# Side-chain substitutions in a nanobody directed at a Streptosporangiales carrier domain

The nanobody covered a largely helical surface on a carrier domain-containing protein from Streptosporangiales, represented here by what may be a single domain. This surface brought together the N-terminal helix, the end of a central helix and part of the C-terminal helix, mixing hydrophobic side chains with charged and polar ones. All structures and binding outcomes below were predicted by computation, and none was measured.

Target sequence: MDQRTIEDLIIELVARDIRTDPESLRDRLEQTGDELPIDSLLAAEVVARLEAQCGVKLPTTAETARALRSVRDFAAIVLDLITAAARDQRVREGA

Starting nanobody: QVQLVESGGGLVQPGRSLRLSCAASGYPISILVMAWYRQAPGKQRELVASIRVNGAAKYADSVKGRFTISRDNGKNTVYLQMNSLKPEDTAVYYCNVPDDPYWGQGTQVTVSS

The two are predicted to dock like this:
Amino acid sequence: MDQRTIEDLIIELVARDIRTDPESLRDRLEQTGDELPIDSLLAAEVVARLEAQCGVKLPTTAETARALRSVRDFAAIVLDLITAAARDQRVREGA
Amino acid sequence: QVQLVESGGGLVQPGRSLRLSCAASGYPISILVMAWYRQAPGKQRELVASIRVNGAAKYADSVKGRFTISRDNGKNTVYLQMNSLKPEDTAVYYCNVPDDPYWGQGTQVTVSS
Repeated sequence: MDQRTIEDLIIELVARDIRTDPESLRDRLEQTGDELPIDSLLAAEVVARLEAQCGVKLPTTAETARALRSVRDFAAIVLDLITAAARDQRVREGA
Repeated sequence: QVQLVESGGGLVQPGRSLRLSCAASGYPISILVMAWYRQAPGKQRELVASIRVNGAAKYADSVKGRFTISRDNGKNTVYLQMNSLKPEDTAVYYCNVPDDPYWGQGTQVTVSS
């Protein structure tokens, strides 16, 4: 499991919502330094879908909100959460 | 974007077993919650089982103890082992990722004597 796989998922989710193909969005991000073309409402929608699809919950902090503007920073948070959730699964299942 | 193809359905007698497969392509399932759903004629699609990235599974009450969901990330495939099948299990079975609006063709399971 690596960060690039999660970056690709974020790109696919964002591309769907802005009605462009994922390759075009990927090229744009490479040229503009990873800045996602999303406002705060679209970011919330992408976060909710990503949380459902990966089985994680992103913190509602200002640091997280700032990170969501960068596909790299967004994916880094998600990777940390997936790794942590895997480690803590026994607690969530009602051990 | 992930493409999912369901297979393994068929006509079987009550009490028998089937194993469904969900072959994913275009994207690795290793970071995804994967799930099986079913839809009987005239009913809404319902969640049957889900499996998290770490292998933890959840089941609908109606199938607990009889069905087992599993994943093989190396084959990019999810399975549903269905034991002790009942006529009430008759449905089209679909695999999907939660909150994804795109559905495949599914695979028909018919349990009848």

Residues are numbered sequentially along each chain, without an antibody numbering scheme. In the starting model, the binder's CDR1 lay against the target's N-terminal helix and reached across to target Gln53 and Cys54. CDR2 approached the C-terminal helix, while CDR3 ran past target Ala52, Gln53 and Arg16. Each variant carried substitutions in the binder and was compared with the reference, the best design up to that point.

## 1. L32F

The L32F variant underperformed the starting design in silico by a wide margin. Binder Leu32, in CDR1, had rested against target Gln53, but with phenylalanine the complex could not be modelled reliably. The larger, rigid ring may have been difficult to accommodate beside the end of the target's central helix.

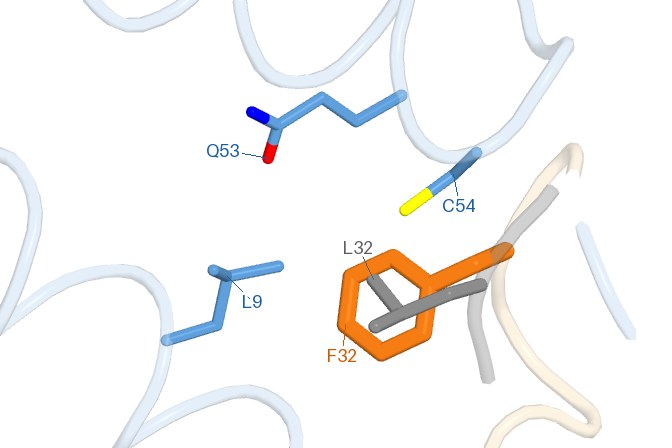
L32F beside target Leu9, Gln53 and Cys54, with the old side chain in gray, the new one in orange and target residues in blue. Throughout, dashed lines are the polar contacts of just the one model drawn; the text counts only contacts that most of the models share.

## 2. V33I/P101E

V33I/P101E was predicted to bind far worse and gave no dependable pose. Binder Val33, in CDR1, had formed a main-chain hydrogen bond with target Gln53 and contacted both Gln53 and Cys54. Pro101, in CDR3, had only grazed target Arg16. These contacts did not explain the loss, which could not be assigned to either substitution.

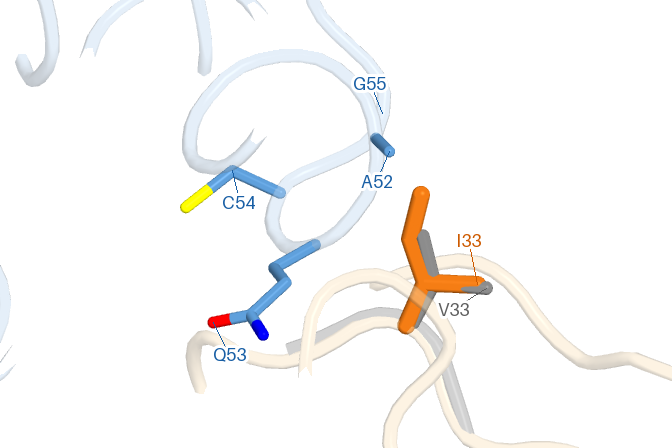
V33I laid onto the reference pose, with target Ala52, Gln53, Cys54 and Gly55.

## 3. I31G/P98Y

With I31G/P98Y, predicted binding was much worse and the nanobody's placement became uncertain. Binder Ile31, in CDR1, had nestled among target Met1, Thr5, Ile6, Leu9 and Ile82, a mostly hydrophobic patch that glycine has no side chain to cover. Pro98, in CDR3, had lain against target Ala52 with its backbone hydrogen-bonded to Gln53. Either the lost hydrophobic cover or the bulk of tyrosine could have been responsible.

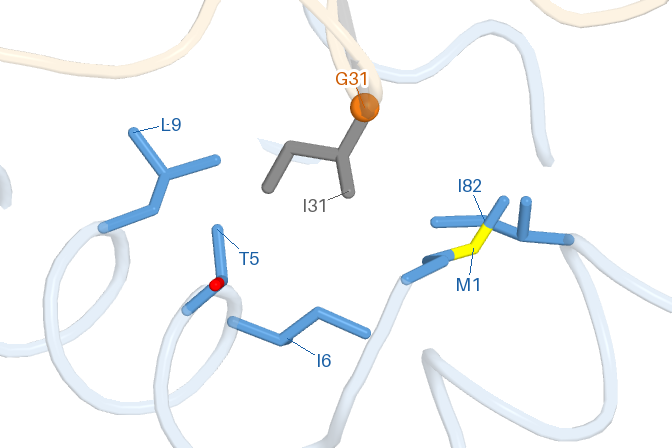
I31G laid onto the reference pose, with target Met1, Thr5, Ile6, Leu9 and Ile82.

## 4. Y27N/I31Q

Y27N/I31Q fell far short of the reference in silico. Binder Tyr27, in CDR1, had stretched along target Thr5, Asp8, Leu9 and Glu12, hydrogen-bonding to the backbone of Thr5 and Leu9. The variant replaced both this ring and Ile31 with polar amides, and no credible pose emerged. Amides are costly to bury without hydrogen-bond partners, so the pair probably suited the surface around target Leu9 poorly.

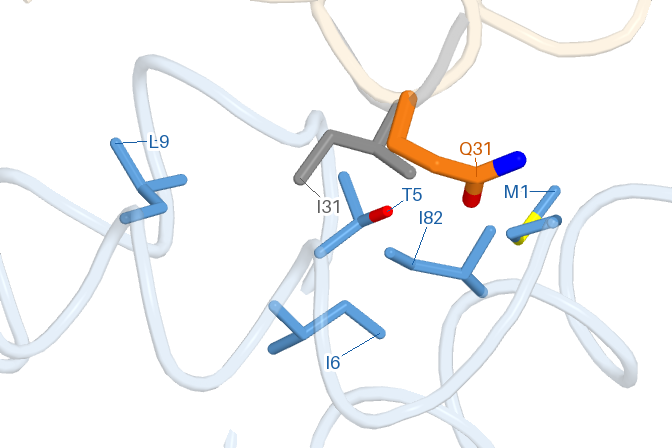
I31Q laid onto the reference pose, with target Met1, Thr5, Ile6, Leu9 and Ile82.

## 5. I31T/D100A

Predicted binding was also far worse for I31T/D100A, which lacked a reliable pose. Threonine kept the branching of binder Ile31 but offered the hydrophobic patch a smaller, more polar side chain. Alanine removed the carboxylate through which Asp100, in CDR3, had formed a salt bridge with target Arg16. Both were plausible costs, and their effects could not be separated.

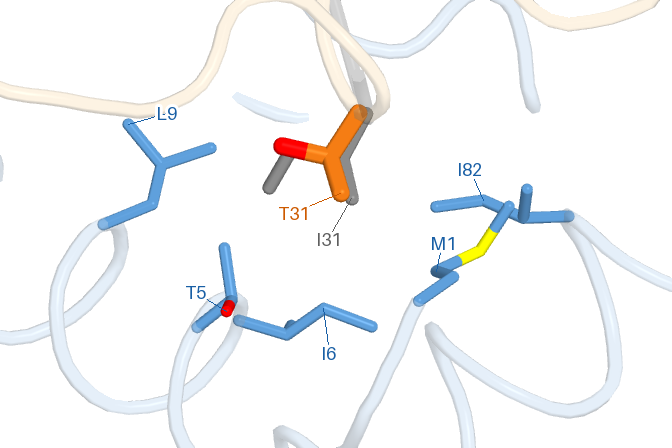
I31T laid onto the reference pose, with target Met1, Thr5, Ile6, Leu9 and Ile82.

## 6. P101E/Y102R

P101E/Y102R outperformed the starting design in silico and became the reference. In CDR3, binder Glu101 formed a salt bridge with target Arg16, which proline had hardly reached. Arg102 exchanged the tyrosine's contact with Arg16 for a salt bridge to target Glu12, although its positive charge remained close to that of Arg16. Binder Tyr27 lost contact with target Asp8. The new charge pairs may have outweighed these costs, but neither substitution could be credited alone.

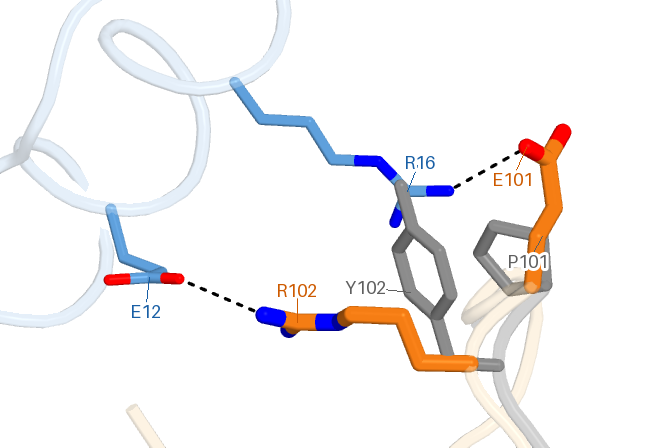
P101E and Y102R beside target Glu12 and Arg16.

## 7. V97H/P98F

V97H/P98F was predicted to bind much worse than the new reference. In CDR3, binder Val97 had contacted target Gln53, while Pro98 had touched Ala52 and hydrogen-bonded to Gln53 through its backbone. With histidine and phenylalanine, no trustworthy arrangement was found. Adjacent aromatic rings may have been too bulky for a loop passing so close to the helix.

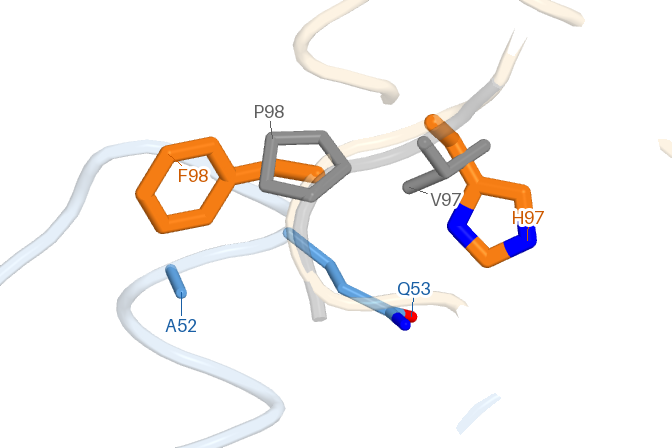
V97H and P98F laid onto the reference pose, with target Ala52 and Gln53.

## 8. Y27K/L32V

The Y27K/L32V variant underperformed heavily in silico. Binder Lys27 gained a salt bridge with target Glu12, but gave up the tyrosine's contacts with Thr5 and Leu9 and its hydrogen bond to the Thr5 backbone. Val32 still touched target Gln53. However, binder Val33 no longer packed against Gln53, and Pro98 lost both its hydrogen bond to that residue and its contact with target Ala52. The added charge pair apparently could not compensate for a looser fit on both helices.

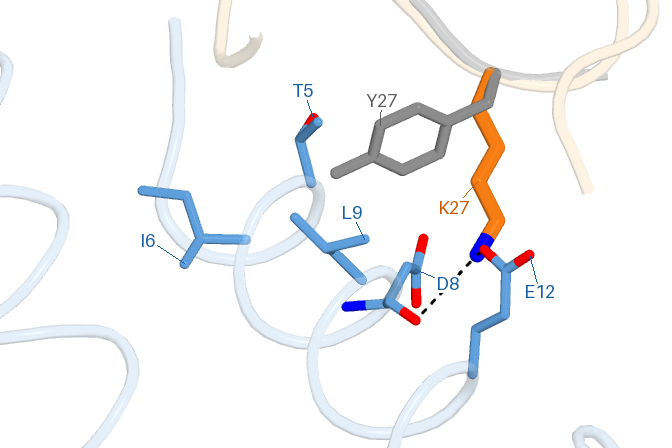
Y27K beside target Thr5, Ile6, Asp8, Leu9 and Glu12.

## 9. Y27E/V53M

For Y27E/V53M, the prediction was far worse binding, with no well-defined pose. Glutamate replaced the ring at binder position 27 with a negative charge near target Asp8 and Glu12, where repulsion was plausible. In CDR2, binder Val53 had made only glancing contact with target Cys54 and Ile82. Whether the longer methionine contributed to the loss remained unresolved.

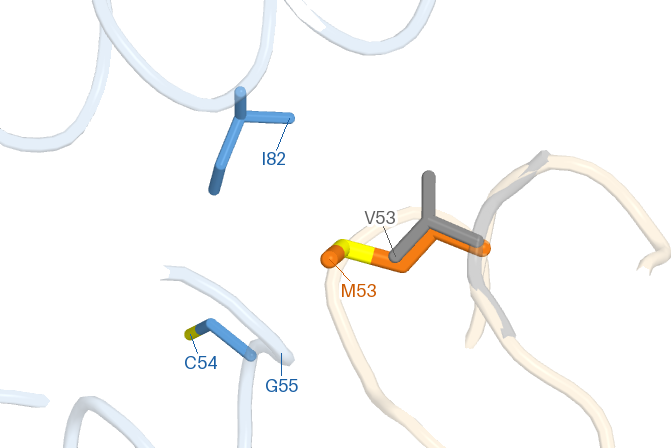
V53M laid onto the reference pose, with target Cys54, Gly55 and Ile82.

## 10. Y27R/D100E

Y27R/D100E was predicted to bind far worse, and the model could not place it with confidence. Arginine might have complemented the target's nearby acidic residues, but it removed the aromatic ring that binder Tyr27 had laid over target Thr5 and Leu9. Glutamate lengthened binder Asp100, which in this reference only brushed target Arg16 and Gln53. Either change could have disturbed the complex.

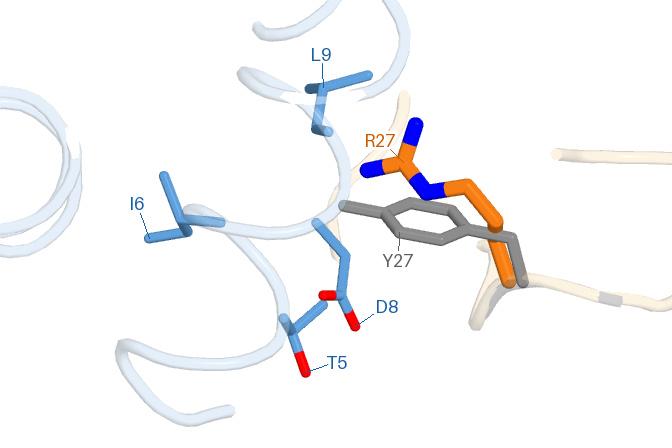
Y27R laid onto the reference pose, with target Thr5, Ile6, Asp8 and Leu9.

## 11. N54D/P98V

N54D/P98V performed about as well as the reference in silico and was not carried forward. In CDR2, binder Asp54 kept the asparagine's contact with target Gln89 and added a hydrogen bond to it through the backbone. Val98 only skimmed target Ala52 and Gln53, but binder Asp99 took over the backbone hydrogen bond to Gln53. Binder Glu101 gained a salt bridge with target Arg49, while Ile31 lost contact with target Thr5 and Ile6. The gains and losses appeared to cancel.

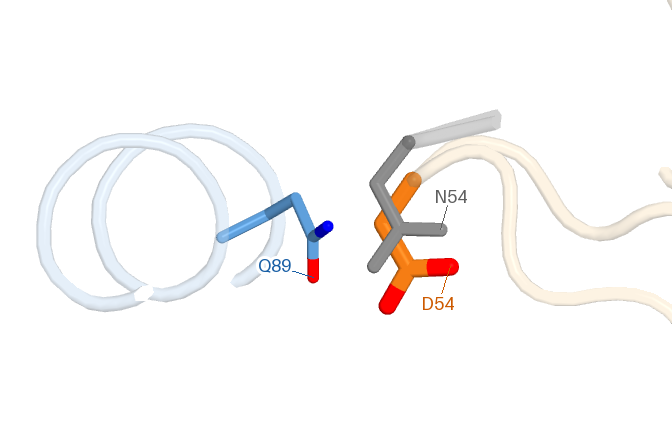
N54D beside target Gln89.

## 12. V53I

V53I was predicted to bind better and was retained in the reference. Whereas binder Val53 had scarcely reached target Cys54 and Ile82, isoleucine settled against Ile82, Ala85 and Ala86 on the C-terminal helix. Its extra methyl group probably filled a gap over this nonpolar surface. Elsewhere, binder Glu101 gained a salt bridge with target Arg49, Ile31 lost contact with target Thr5 and Ile6, and Asn54 lost contact with target Gln89.

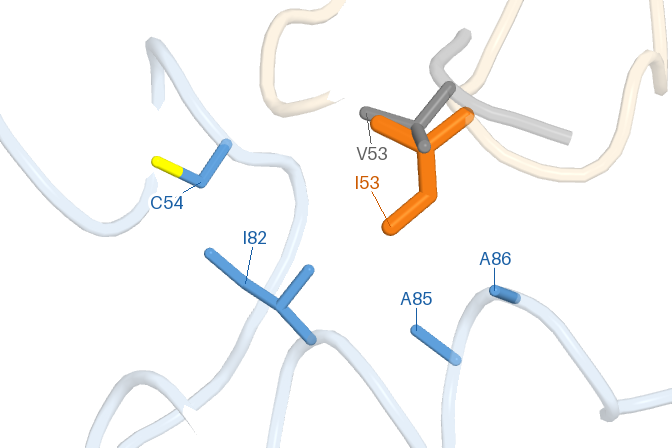
V53I beside target Cys54, Ile82, Ala85 and Ala86.

## 13. V33I

On its own, V33I left predicted binding essentially unchanged, and the reference was kept. Binder Ile33 preserved the main-chain hydrogen bond with target Gln53 and the contacts with Gln53 and Cys54, while extending to Gly55. The larger side chain was therefore tolerated in this background, although its additional contact brought no evident benefit.

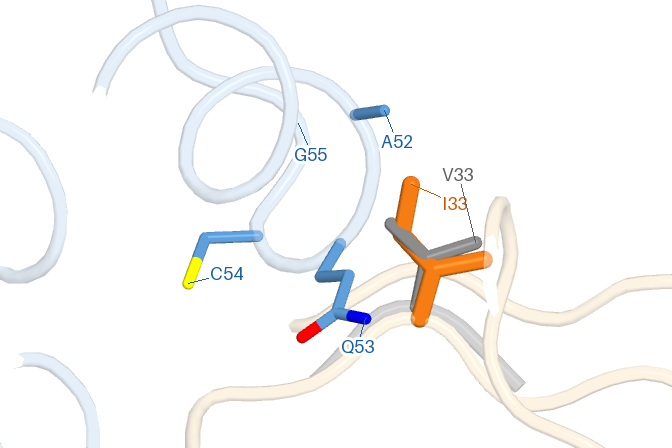
V33I beside target Ala52, Gln53, Cys54 and Gly55.

## 14. D100E

The single substitution D100E underperformed severely in silico and left no reliable pose. Binder Asp100 had been only lightly in contact with target Arg16 and Gln53, so the contacts did not account for a loss of this size. Because charge was conserved, the added length and flexibility were the likelier cause, perhaps through a change in the shape of CDR3.

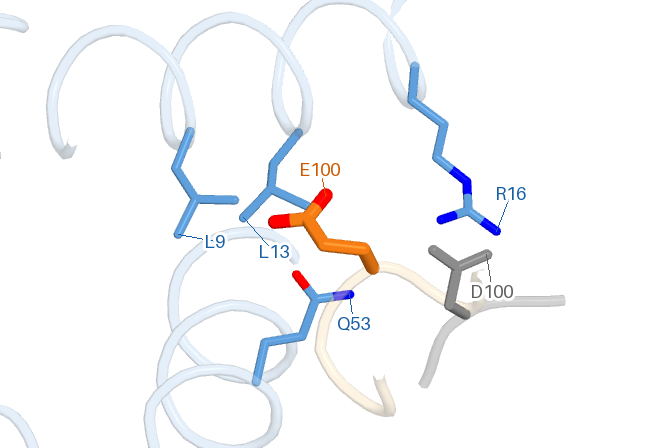
D100E laid onto the reference pose, with target Leu9, Leu13, Arg16 and Gln53.

## 15. Y27F/V33I

Y27F/V33I outperformed the reference in silico, and both substitutions were carried forward. Binder Phe27 still lay against target Thr5, Asp8 and Leu9, but without the tyrosine's hydrogen bonds to the helix backbone. Ile33 again reached target Gly55. Binder Pro98 lost contact with target Ala52, and Glu101 lost its salt bridge with target Arg49.

Since V33I alone had been neutral on the same reference, the gain probably came from Y27F or from its combination with Ile33. A hydroxyl pressed against an already hydrogen-bonded helix may not have repaid the cost of shedding water.

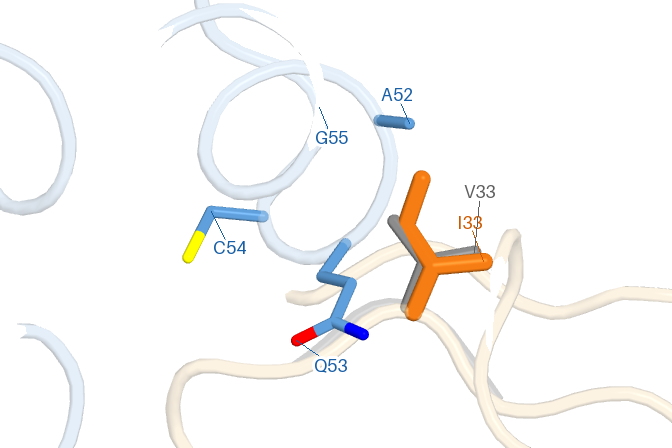
V33I beside target Ala52, Gln53, Cys54 and Gly55.

## 16. I53V

The reversion I53V was predicted to bind worse. Binder Ile53 had been seated on target Ile82, Ala85 and Ala86, whereas valine made only marginal contact with Met1, Cys54 and Ile82. The result mirrored variant 12 and supported the inference that this site benefited from the longer reach of isoleucine.

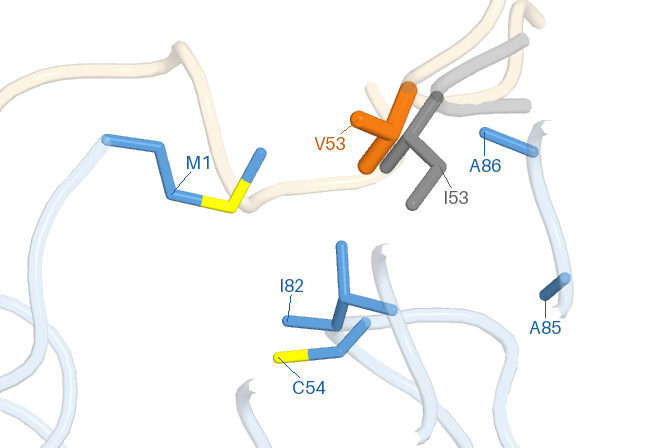
I53V beside target Met1, Cys54, Ile82, Ala85 and Ala86.

## 17. D100E

Applied to the updated reference, D100E was predicted to bind far worse. Here binder Asp100 had formed a salt bridge with target Arg16, but glutamate found no consistent partner and the pose shifted. Binder Phe27 lost contact with target Asp8, Ile31 with Leu9, and Ile33 its packing against Gln53. These distant losses suggested that the short aspartate helped to position the whole nanobody.

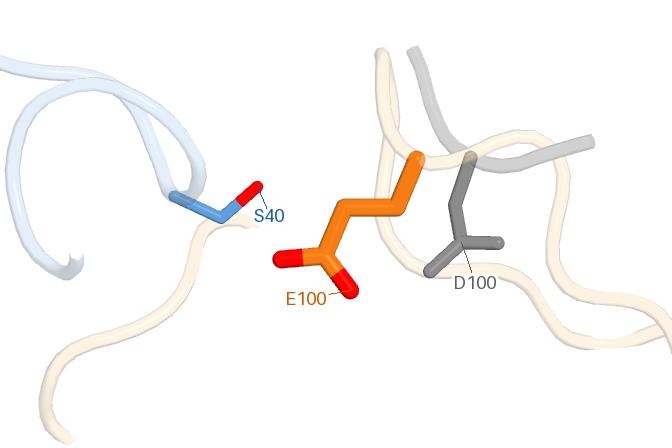
D100E near target Ser40, with the reference binder laid onto the variant's pose.

## 18. F27Y/I53V

The double reversion F27Y/I53V underperformed the reference by a large margin in silico. Binder Tyr27 kept the ring's contacts and regained its hydrogen bonds to the backbone of target Thr5 and Leu9. Val53 exchanged the isoleucine's close fit for slight contacts with target Met1, Cys54, Ile82 and Ala86. The decline exceeded that of I53V alone, implying that phenylalanine suited position 27 better despite the hydrogen bonds available to tyrosine.

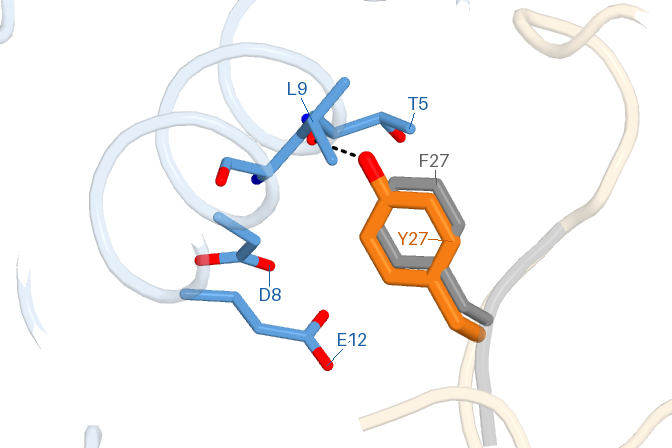
F27Y beside target Thr5, Asp8, Leu9 and Glu12.

## 19. P28D/D100E

P28D/D100E gave much worse predicted binding and no dependable pose. Binder Pro28, in CDR1, had rested on target Thr5, and Asp100 had paired with target Arg16. Aspartate at position 28 removed a backbone constraint and added charge near an acidic helix. However, D100E alone had caused a large loss on this reference, so the effect of P28D remained unknown.

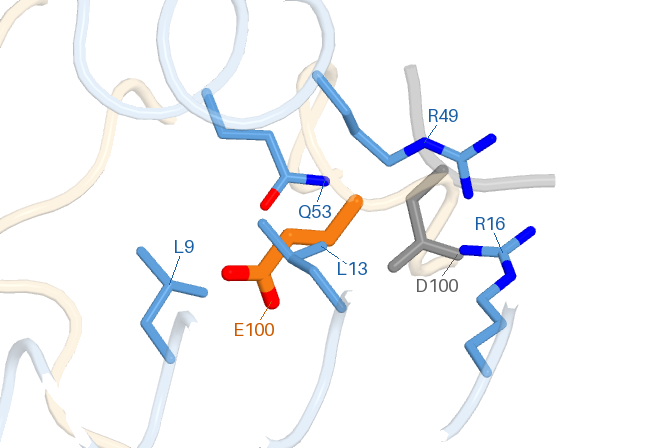
D100E laid onto the reference pose, with target Leu9, Leu13, Arg16, Arg49 and Gln53.

## The resulting design and the preferences of the target

The best design overall was variant 15, which differed from the start by Y27F/V33I/V53I/P101E/Y102R. It was predicted to bind far better than the starting nanobody, and its interface was modelled with confidence.

Final nanobody: QVQLVESGGGLVQPGRSLRLSCAASGFPISILIMAWYRQAPGKQRELVASIRINGAAKYADSVKGRFTISRDNGKNTVYLQMNSLKPEDTAVYYCNVPDDERWGQGTQVTVSS

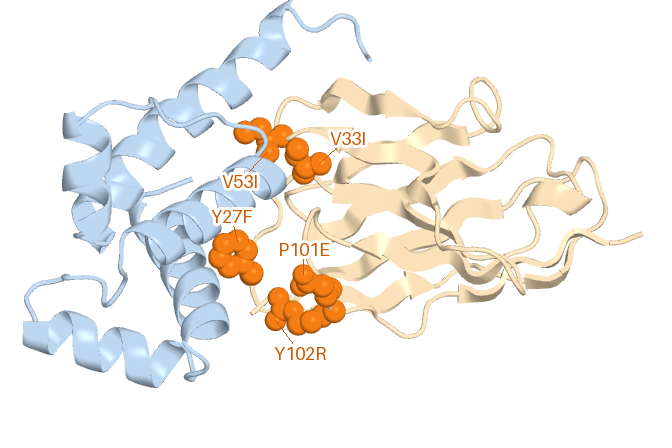
The whole final complex, with the target in pale blue, the binder in pale orange and the side chains that differ from the start as orange spheres.

The predictions favored hydrophobic side chains over the target's terminal helices. Phenylalanine suited binder position 27, against target Thr5, Asp8 and Leu9, and isoleucine suited position 53, against target Ile82, Ala85 and Ala86. Binder Ile31 spanned the two helices by contacting target Met1, Thr5, Leu9 and Ile82. Every variant with a nonaromatic residue at position 27, or with glycine or a polar residue at position 31, fared much worse in silico, although each also carried a second substitution.

Around target Gln53, the models favored aliphatic residues of modest size and backbone hydrogen bonds, supplied in the final design by binder positions 33 and 98. Leucine was preferred to phenylalanine at position 32, and either valine or isoleucine could serve at position 33. Variants with aromatic rings at positions 97 or 98 did poorly, again only in paired substitutions.

Opposite target Arg16, the predictions favored aspartate at binder position 100, where even glutamate was strongly disfavored. Glu101 and Arg102 improved predicted binding as a pair, but their salt bridges were absent from the final model and Arg102 remained near the like charge of Arg16, so their role was less certain. Overall, the predictions favored close nonpolar packing and a short acidic side chain at position 100, and argued against added bulk beside target Gln53 or trading hydrophobic contact for polar interactions.